Student: The target is a DUF3224 domain-containing protein from Cutaneotrichosporon.

Target sequence: MAKQITTTFDSKAWDMNPAHLGIAFEHDHAITTLTFRGDMDGIGTGSYVVTYLPGHGGKREHFSYSGQILFEGKILGKDGTIIIRENGTSVGDKFHSEWIFDTVSGAGDLQGLAGEGEYDAKPGPTKNNQEIKLTVSFP

Starting minibinder: MSPLERRVRELFAELIAILAKYYEKARPVKERFERTGDQVEAFFNLPRVFGDYHDEARPVKRELIELAKQFKAEGGEDLLAQFEAELIEYGAQQ

Predicted structure:
């Protein structure tokens, strides 16, 4: 049975590295650490590829990213690890992100966990925990 | 050192200088992220900085790659492999 959950997370570090020689696919590798609170309670390590969208008026103001978060902790009190796949885009002042649990990767009490969610964000001065709502189901 | 090898090494030094410049531009963005926790700094502002790096670096990389391949074809060292390792190490220290 599917359940609605809500969690907040913050990101403590953001290491972005464009340092490679290739020009056929320009990208950055980014790594961050996330702290989760709420219905997800634990730590995540995110690893992403950031790519730049050509053609927005000749400017590189648009980009997308794709990556994974290795979550370690509890979801609704069940303890384990699971990979979360994340895809995001930034277009103008709008930032949108989509999360999907990698069910095959679930381990411990998170084995077989499915779920998905999304959030929107805007540039802002707030030091905040980003909120995301997800629909999850345990086997 | 041949003139070709010297030119290739000059281009690599130029690439490092460009990269260093953009890490300098990235520093205040990272500092704001650390201070505020605003994920938009990491996902919006920082990619714009390095997007500009890619635009500026592209012509230098293109010439570097072309001449380094020519140097190897003439019997020289595989400078691209060496530079890739150096570049990865440089980025890891930032």

Tutor: Every structure and outcome here is a computed prediction, with no experimental measurement behind it.

Student: Would F33Q/Q39Y/L46F count as an affinity-maturing change to the binder?

Tutor: Yes, predicted affinity improves, and this mutant becomes the current lead. Gln33 gives up phenylalanine's contact with target Ser11 but hydrogen-bonds to the backbone of target Trp14. Tyr39 keeps target Phe9 and adds Ser11 and Trp14, while Phe46 keeps target Met16 and also reaches Trp14. Gathering around that tryptophan plausibly helps, though no single mutation can take the credit.

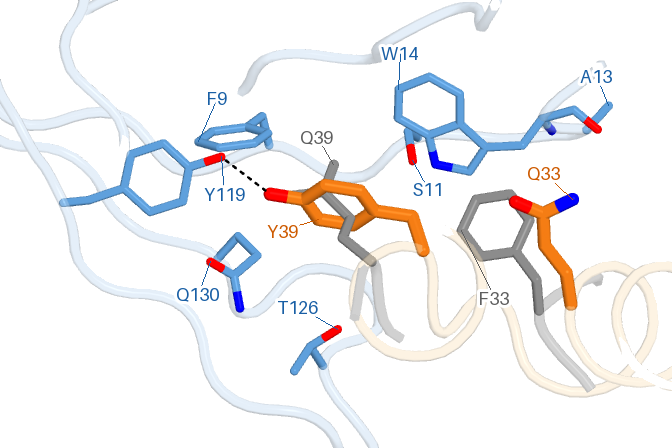
Q39Y and F33Q near target Phe9, Ser11 and Trp14, with old side chains gray, new ones orange and target residues blue. In every panel, a dashed line is a polar contact in that particular model; the discussion ignores those that don't recur across predictions.

Student: Would R58Y help or hurt the interaction?

Tutor: It is predicted to hurt. Arg58, on the binder's second helix, forms a salt bridge with target Glu26, whereas the uncharged tyrosine rests against target Ile23. Binder Asp55 also ends up near Glu26, and binder Asp52 loses its bridge to target Arg60, so poorer charge pairing is a likely cause.

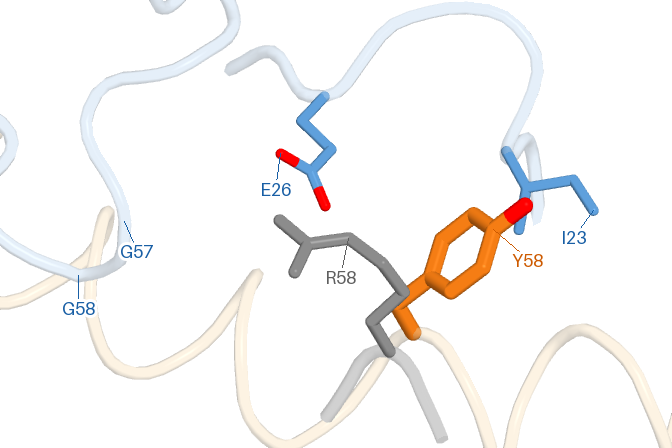
R58Y beside target Ile23 and Glu26.

Student: After L87V, how well does the binder bind?

Tutor: Less well, the model suggests. Leu87, on the third helix, lies against target Ala19, His20 and Leu21. Valine is also hydrophobic but makes no lasting contact, probably because it is too short to reach.

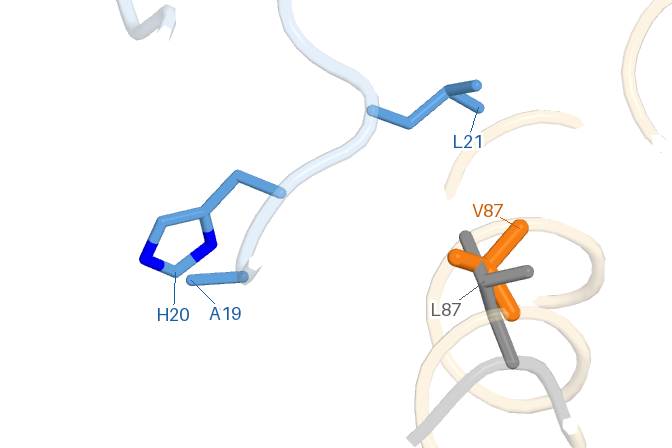
L87V with target Ala19, His20 and Leu21.

Student: Would Y39D mature affinity?

Tutor: No, predicted affinity stays about level, and the current lead keeps Tyr39. The ring covers target Phe9, Ser11 and Trp14; aspartate touches only Ser11 but hydrogen-bonds to its backbone. That bond may offset the lost packing.

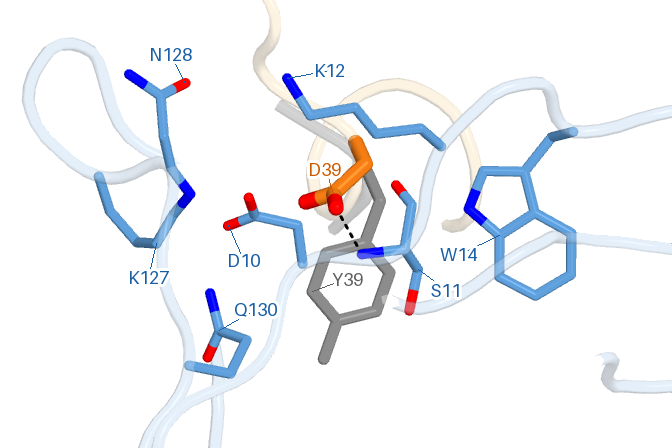
Y39D near target Ser11, Lys12 and Trp14.

Student: Does H54N help or hurt?

Tutor: It hurts badly in the prediction. His54, on the second helix, sits against target Pro18, Glu26 and Tyr52 and hydrogen-bonds to target Asp28. The mutant cannot be placed reliably on the target, so its contacts are unknown. Perhaps the smaller amide cannot supply both the packing and the bond.

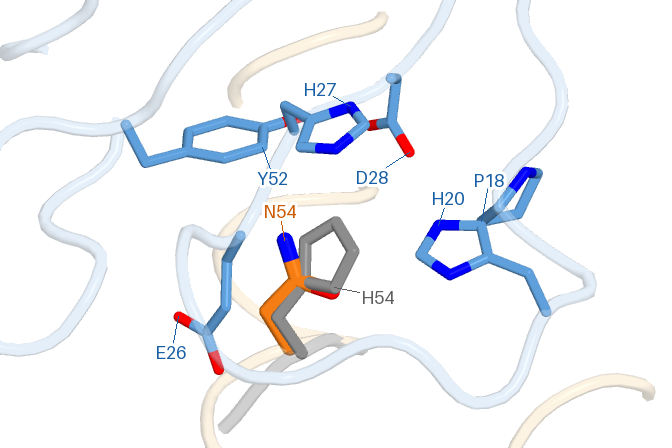
H54N among target Pro18, Glu26, Asp28 and Tyr52.

Student: How well does the binder bind with P47L?

Tutor: Probably better than before, by the prediction, and this becomes the current lead. Like proline, Leu47 touches target Met16, Tyr52 and Phe63 and bonds to Tyr52 through its own backbone, though it leaves target Val50. Leucine may fit this hydrophobic patch better, and it generally suits a helix. The whole binder also shifts, moving its Tyr39 onto target Lys12 and Ala13, so the benefit need not be local.

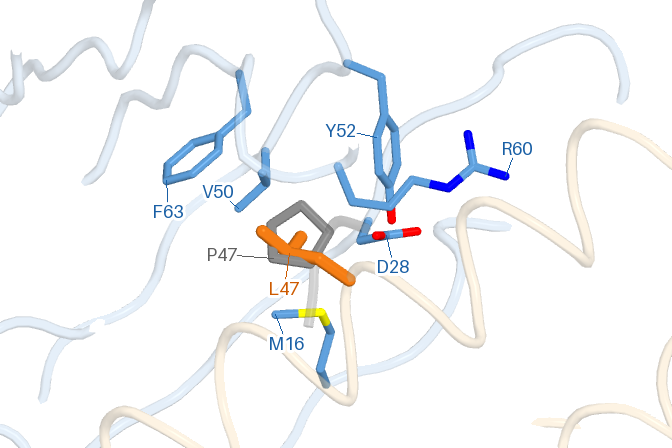
P47L with target Met16, Val50, Tyr52 and Phe63.

Student: Is L19A/F44L/D55N an affinity-maturing change?

Tutor: No, it sharply erodes predicted affinity. Ala19 loses leucine's contact with target His20. Phe44 lies against target Glu61 and Phe63, whereas Leu44 only grazes target Pro123. Asn55 trades a salt bridge with target Arg60 for a hydrogen bond to the backbone of target Gly58. Any of these losses could contribute.

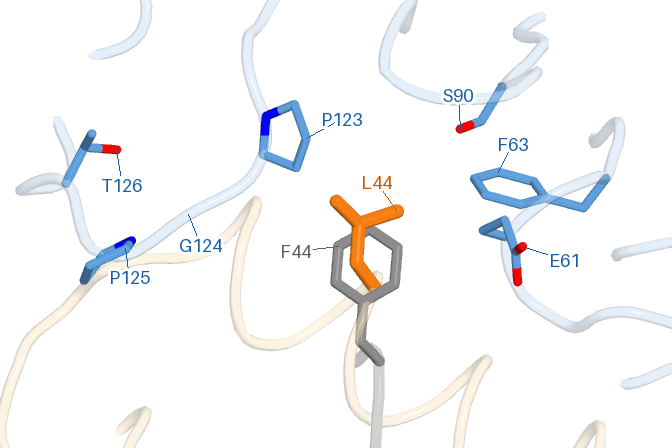
F44L near target Glu61, Phe63 and Pro123.

Student: Would E84F help or hurt?

Tutor: It is expected to hurt a great deal. Glu84, on the third helix, only brushes target His20, Leu21 and Gly22, and the mutant has no dependable bound arrangement. Such light contacts do not explain so large a loss.

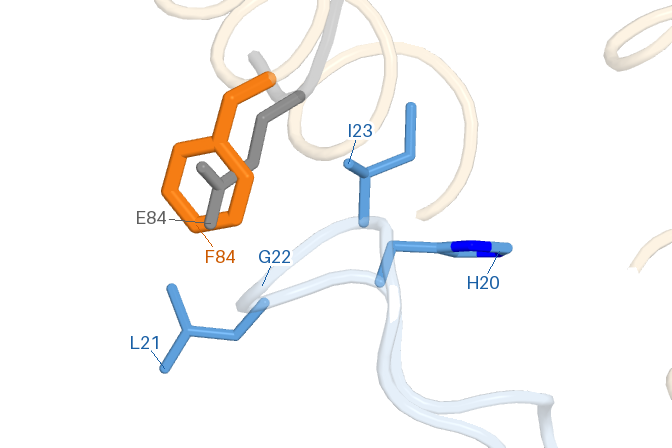
E84F overlaid on the earlier design's pose, near target His20, Leu21 and Gly22.

Student: What happens to binding after H54F?

Tutor: It is predicted to be far weaker. Phenylalanine offers a ring, as histidine does against target Glu26 and Tyr52, but cannot hydrogen-bond to target Asp28. No trustworthy complex emerges, which suggests that a ring alone is insufficient.

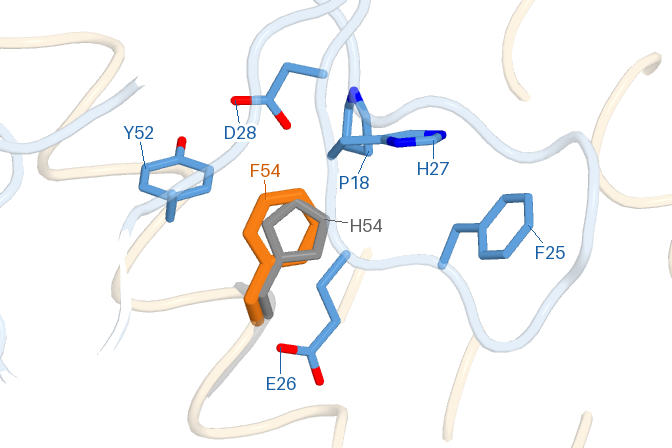
H54F overlaid on the earlier design's pose, with target Glu26, Asp28 and Tyr52.

Student: Would H54Y mature affinity?

Tutor: No, computed affinity falls steeply. Tyr54 touches target Pro18, Glu26, His27, Asp28 and Tyr52, but its hydrogen bond goes to the His27 backbone instead of Asp28. The binder shifts, and its Leu47 loses the backbone bond to target Tyr52. Broader contact apparently cannot replace histidine's particular fit.

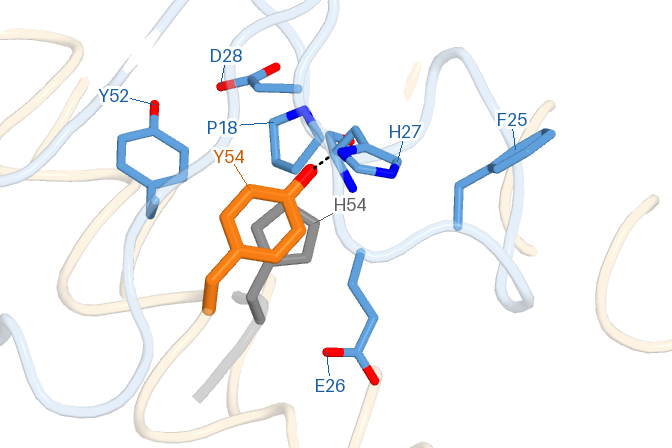
H54Y among target Glu26, His27, Asp28 and Tyr52.

Student: Does L47Q help the interaction or hurt it?

Tutor: It hurts, according to the model. Gln47 keeps target Met16 and Phe63 but loses Tyr52, and the backbones of binder residues 47 and 51 both stop bonding to that tyrosine. A polar amide seems less suited than leucine to this greasy patch.

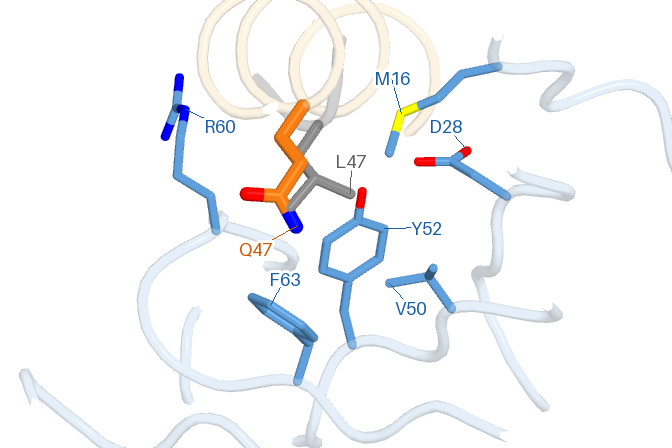
L47Q beside target Met16, Tyr52 and Phe63.

Student: After Q33F/F43L/F50Q, how well does it bind?

Tutor: Far less well, the prediction says, and its position on the target is uncertain. In the current lead, Gln33 bonds to the backbone of target Trp14, Phe43 meets target Trp14, Met16 and Phe63, and Phe50 covers target Met16 and Pro18. Removing those rings may strip away central hydrophobic packing, but the mutations' effects cannot be separated.

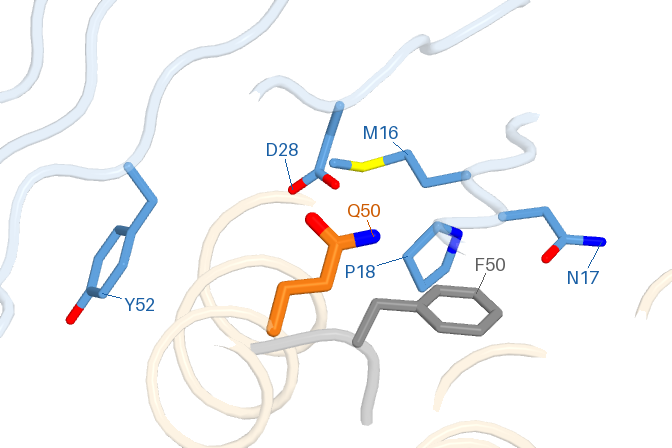
F50Q near target Met16, Asn17 and Pro18.

Student: Would Y23L be considered affinity-maturing?

Tutor: No, modelled affinity drops greatly. Tyr23, on the first helix, hydrogen-bonds to target Asn17 and leans on target Pro18. Leucine merely skims Asn17, so the ring's reach, its hydroxyl or both probably matter.

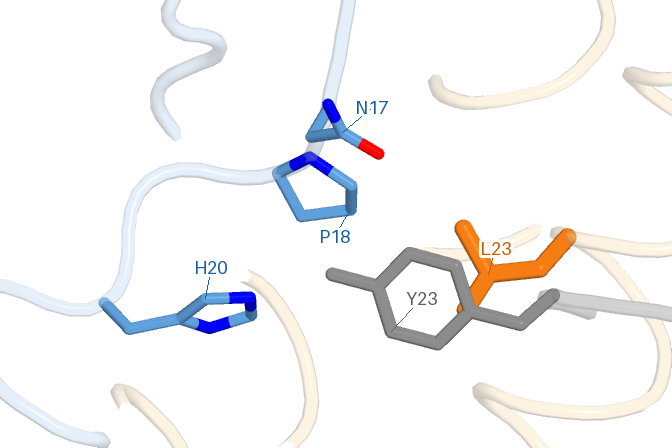
Y23L with target Asn17, Pro18 and His20.

Student: Would H54T help or hurt?

Tutor: It is predicted to hurt severely. Threonine retains target Glu26 but loses Tyr52 and the bond to Asp28, and the backbone bonds from binder Leu47 and Gly51 to target Tyr52 disappear too. Taken with asparagine, phenylalanine and tyrosine, this suggests the site needs histidine's size and bonding geometry together.

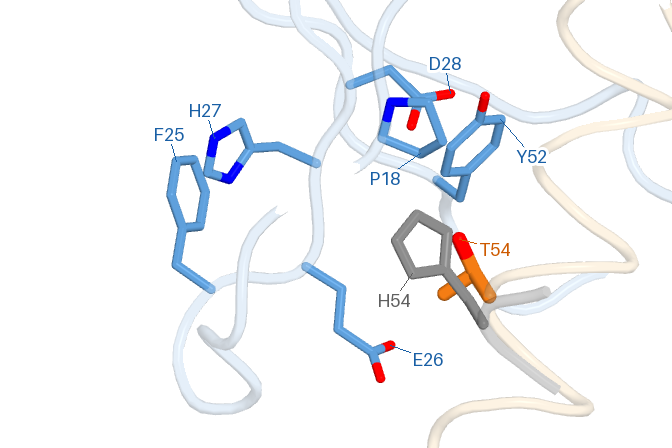
H54T near target Glu26, Asp28 and Tyr52.

Student: How well does the Y39W mutant bind?

Tutor: About as well as before, by the prediction, so Tyr39 stays. Tyrosine touches target Lys12 and Ala13. With tryptophan the binder shifts, and the new residue meets target Phe9, Ser11, Phe95 and Gln130, its backbone bonding to target Trp14. Meanwhile binder Leu19 and Ile88 leave target His20, so gains and losses may cancel.

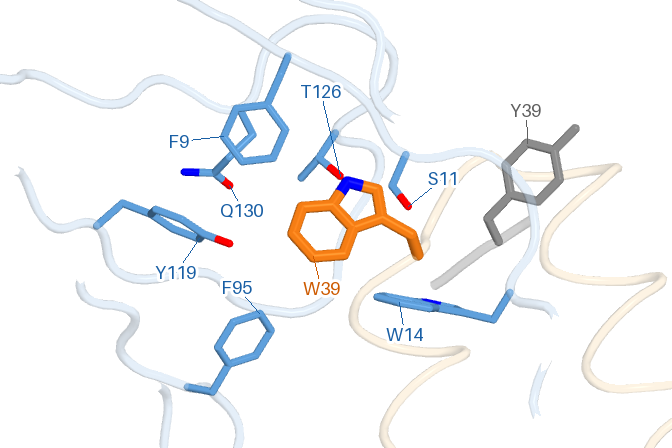
Y39W among target Phe9, Ser11, Trp14, Phe95 and Gln130.

Student: Does F46K mature affinity?

Tutor: No, it erodes predicted affinity. Phe46 lies across target Trp14 and Met16. Lysine keeps Met16 and bonds to the Trp14 backbone, but no longer packs against the tryptophan, and binder Gln33 loses its hold there too. An aromatic ring probably suits this nonpolar surface better than a charged chain.

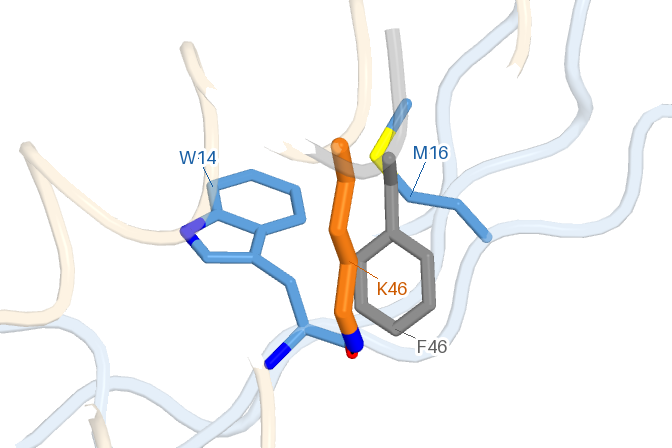
F46K beside target Trp14 and Met16.

Student: Is F44R a help or a hindrance?

Tutor: A major hindrance in the model. Arginine might look like a partner for target Glu61, yet it forms no salt bridge. It abandons phenylalanine's contacts with target Glu61 and Phe63 and scarcely reaches target Pro123. Leucine does the same in the triple mutant, suggesting that the ring is what holds this spot.

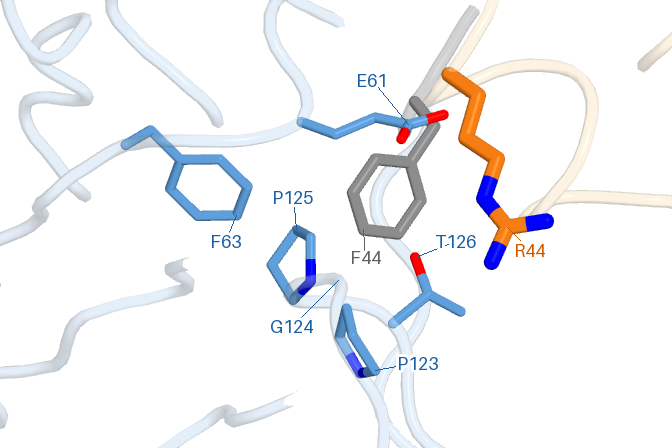
F44R with target Glu61, Phe63 and Pro123.

Student: After K30R, how well does the binder bind?

Tutor: It is expected to bind better, and it becomes the current lead. Arg30, on the first helix, preserves lysine's salt bridge with target Asp15 and adds hydrogen bonds to target Asn17 and the Met16 backbone. Binder Tyr23 gives up its own bond to Asn17. Arginine's broad guanidinium group can engage several partners at once, which likely explains the gain.

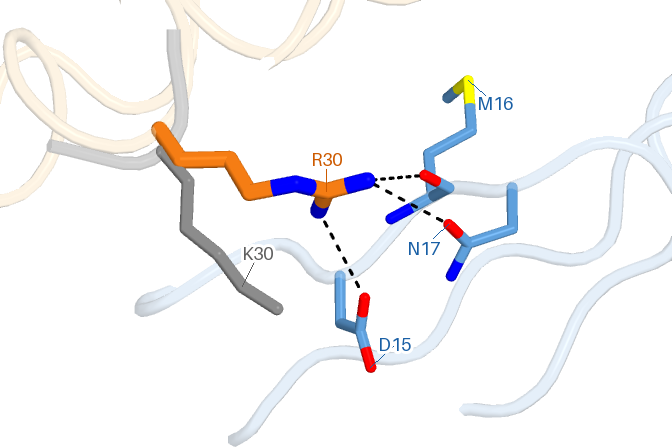
K30R near target Asp15, Met16 and Asn17.

Student: Which design comes out best overall?

Tutor: The one carrying K30R/F33Q/Q39Y/L46F/P47L. It is predicted to bind far better than the starting design, and its interface is modelled with confidence.

Final sequence: MSPLERRVRELFAELIAILAKYYEKARPVRERQERTGDYVEAFFNFLRVFGDYHDEARPVKRELIELAKQFKAEGGEDLLAQFEAELIEYGAQQ

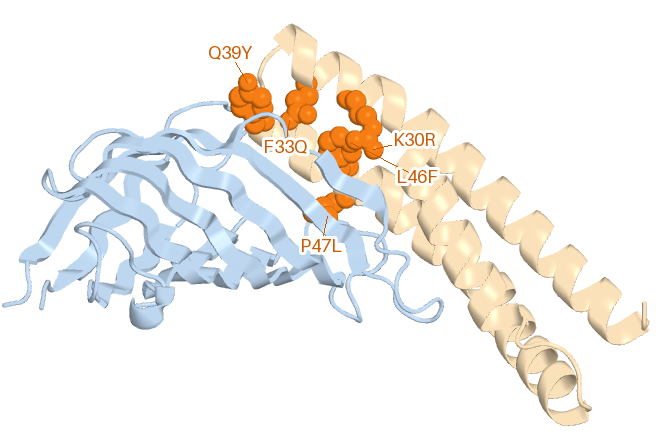
The final complex, with the target pale blue, the binder pale orange and side chains that differ from the start as orange spheres.

Student: So what does this target want from a binder?

Tutor: The predictions favor a hydrophobic face on the second helix, with Phe43, Phe44, Phe46, Leu47 and Phe50 covering target Trp14, Met16, Pro18, Tyr52 and Phe63. Single mutations support rings at 44 and 46 and leucine at 47, while the evidence for 43 and 50 comes from a combined change. Binder Tyr23 and Leu87 extend the packing along target Pro18 and His20.

Around that face, they favor well-matched polar groups, above all histidine at 54 for target Asp28. Arginine suits position 58, opposite target Glu26, and position 30, opposite target Asp15 through Asn17. Binder Gln33 bonds to the target's Trp14 backbone, though its own contribution is not isolated. Position 39 appears tolerant.

They argue against replacing His54, putting polar or charged side chains at 44, 46 or 47, shortening 23 or 87, removing the charge at 58, or placing phenylalanine at 84.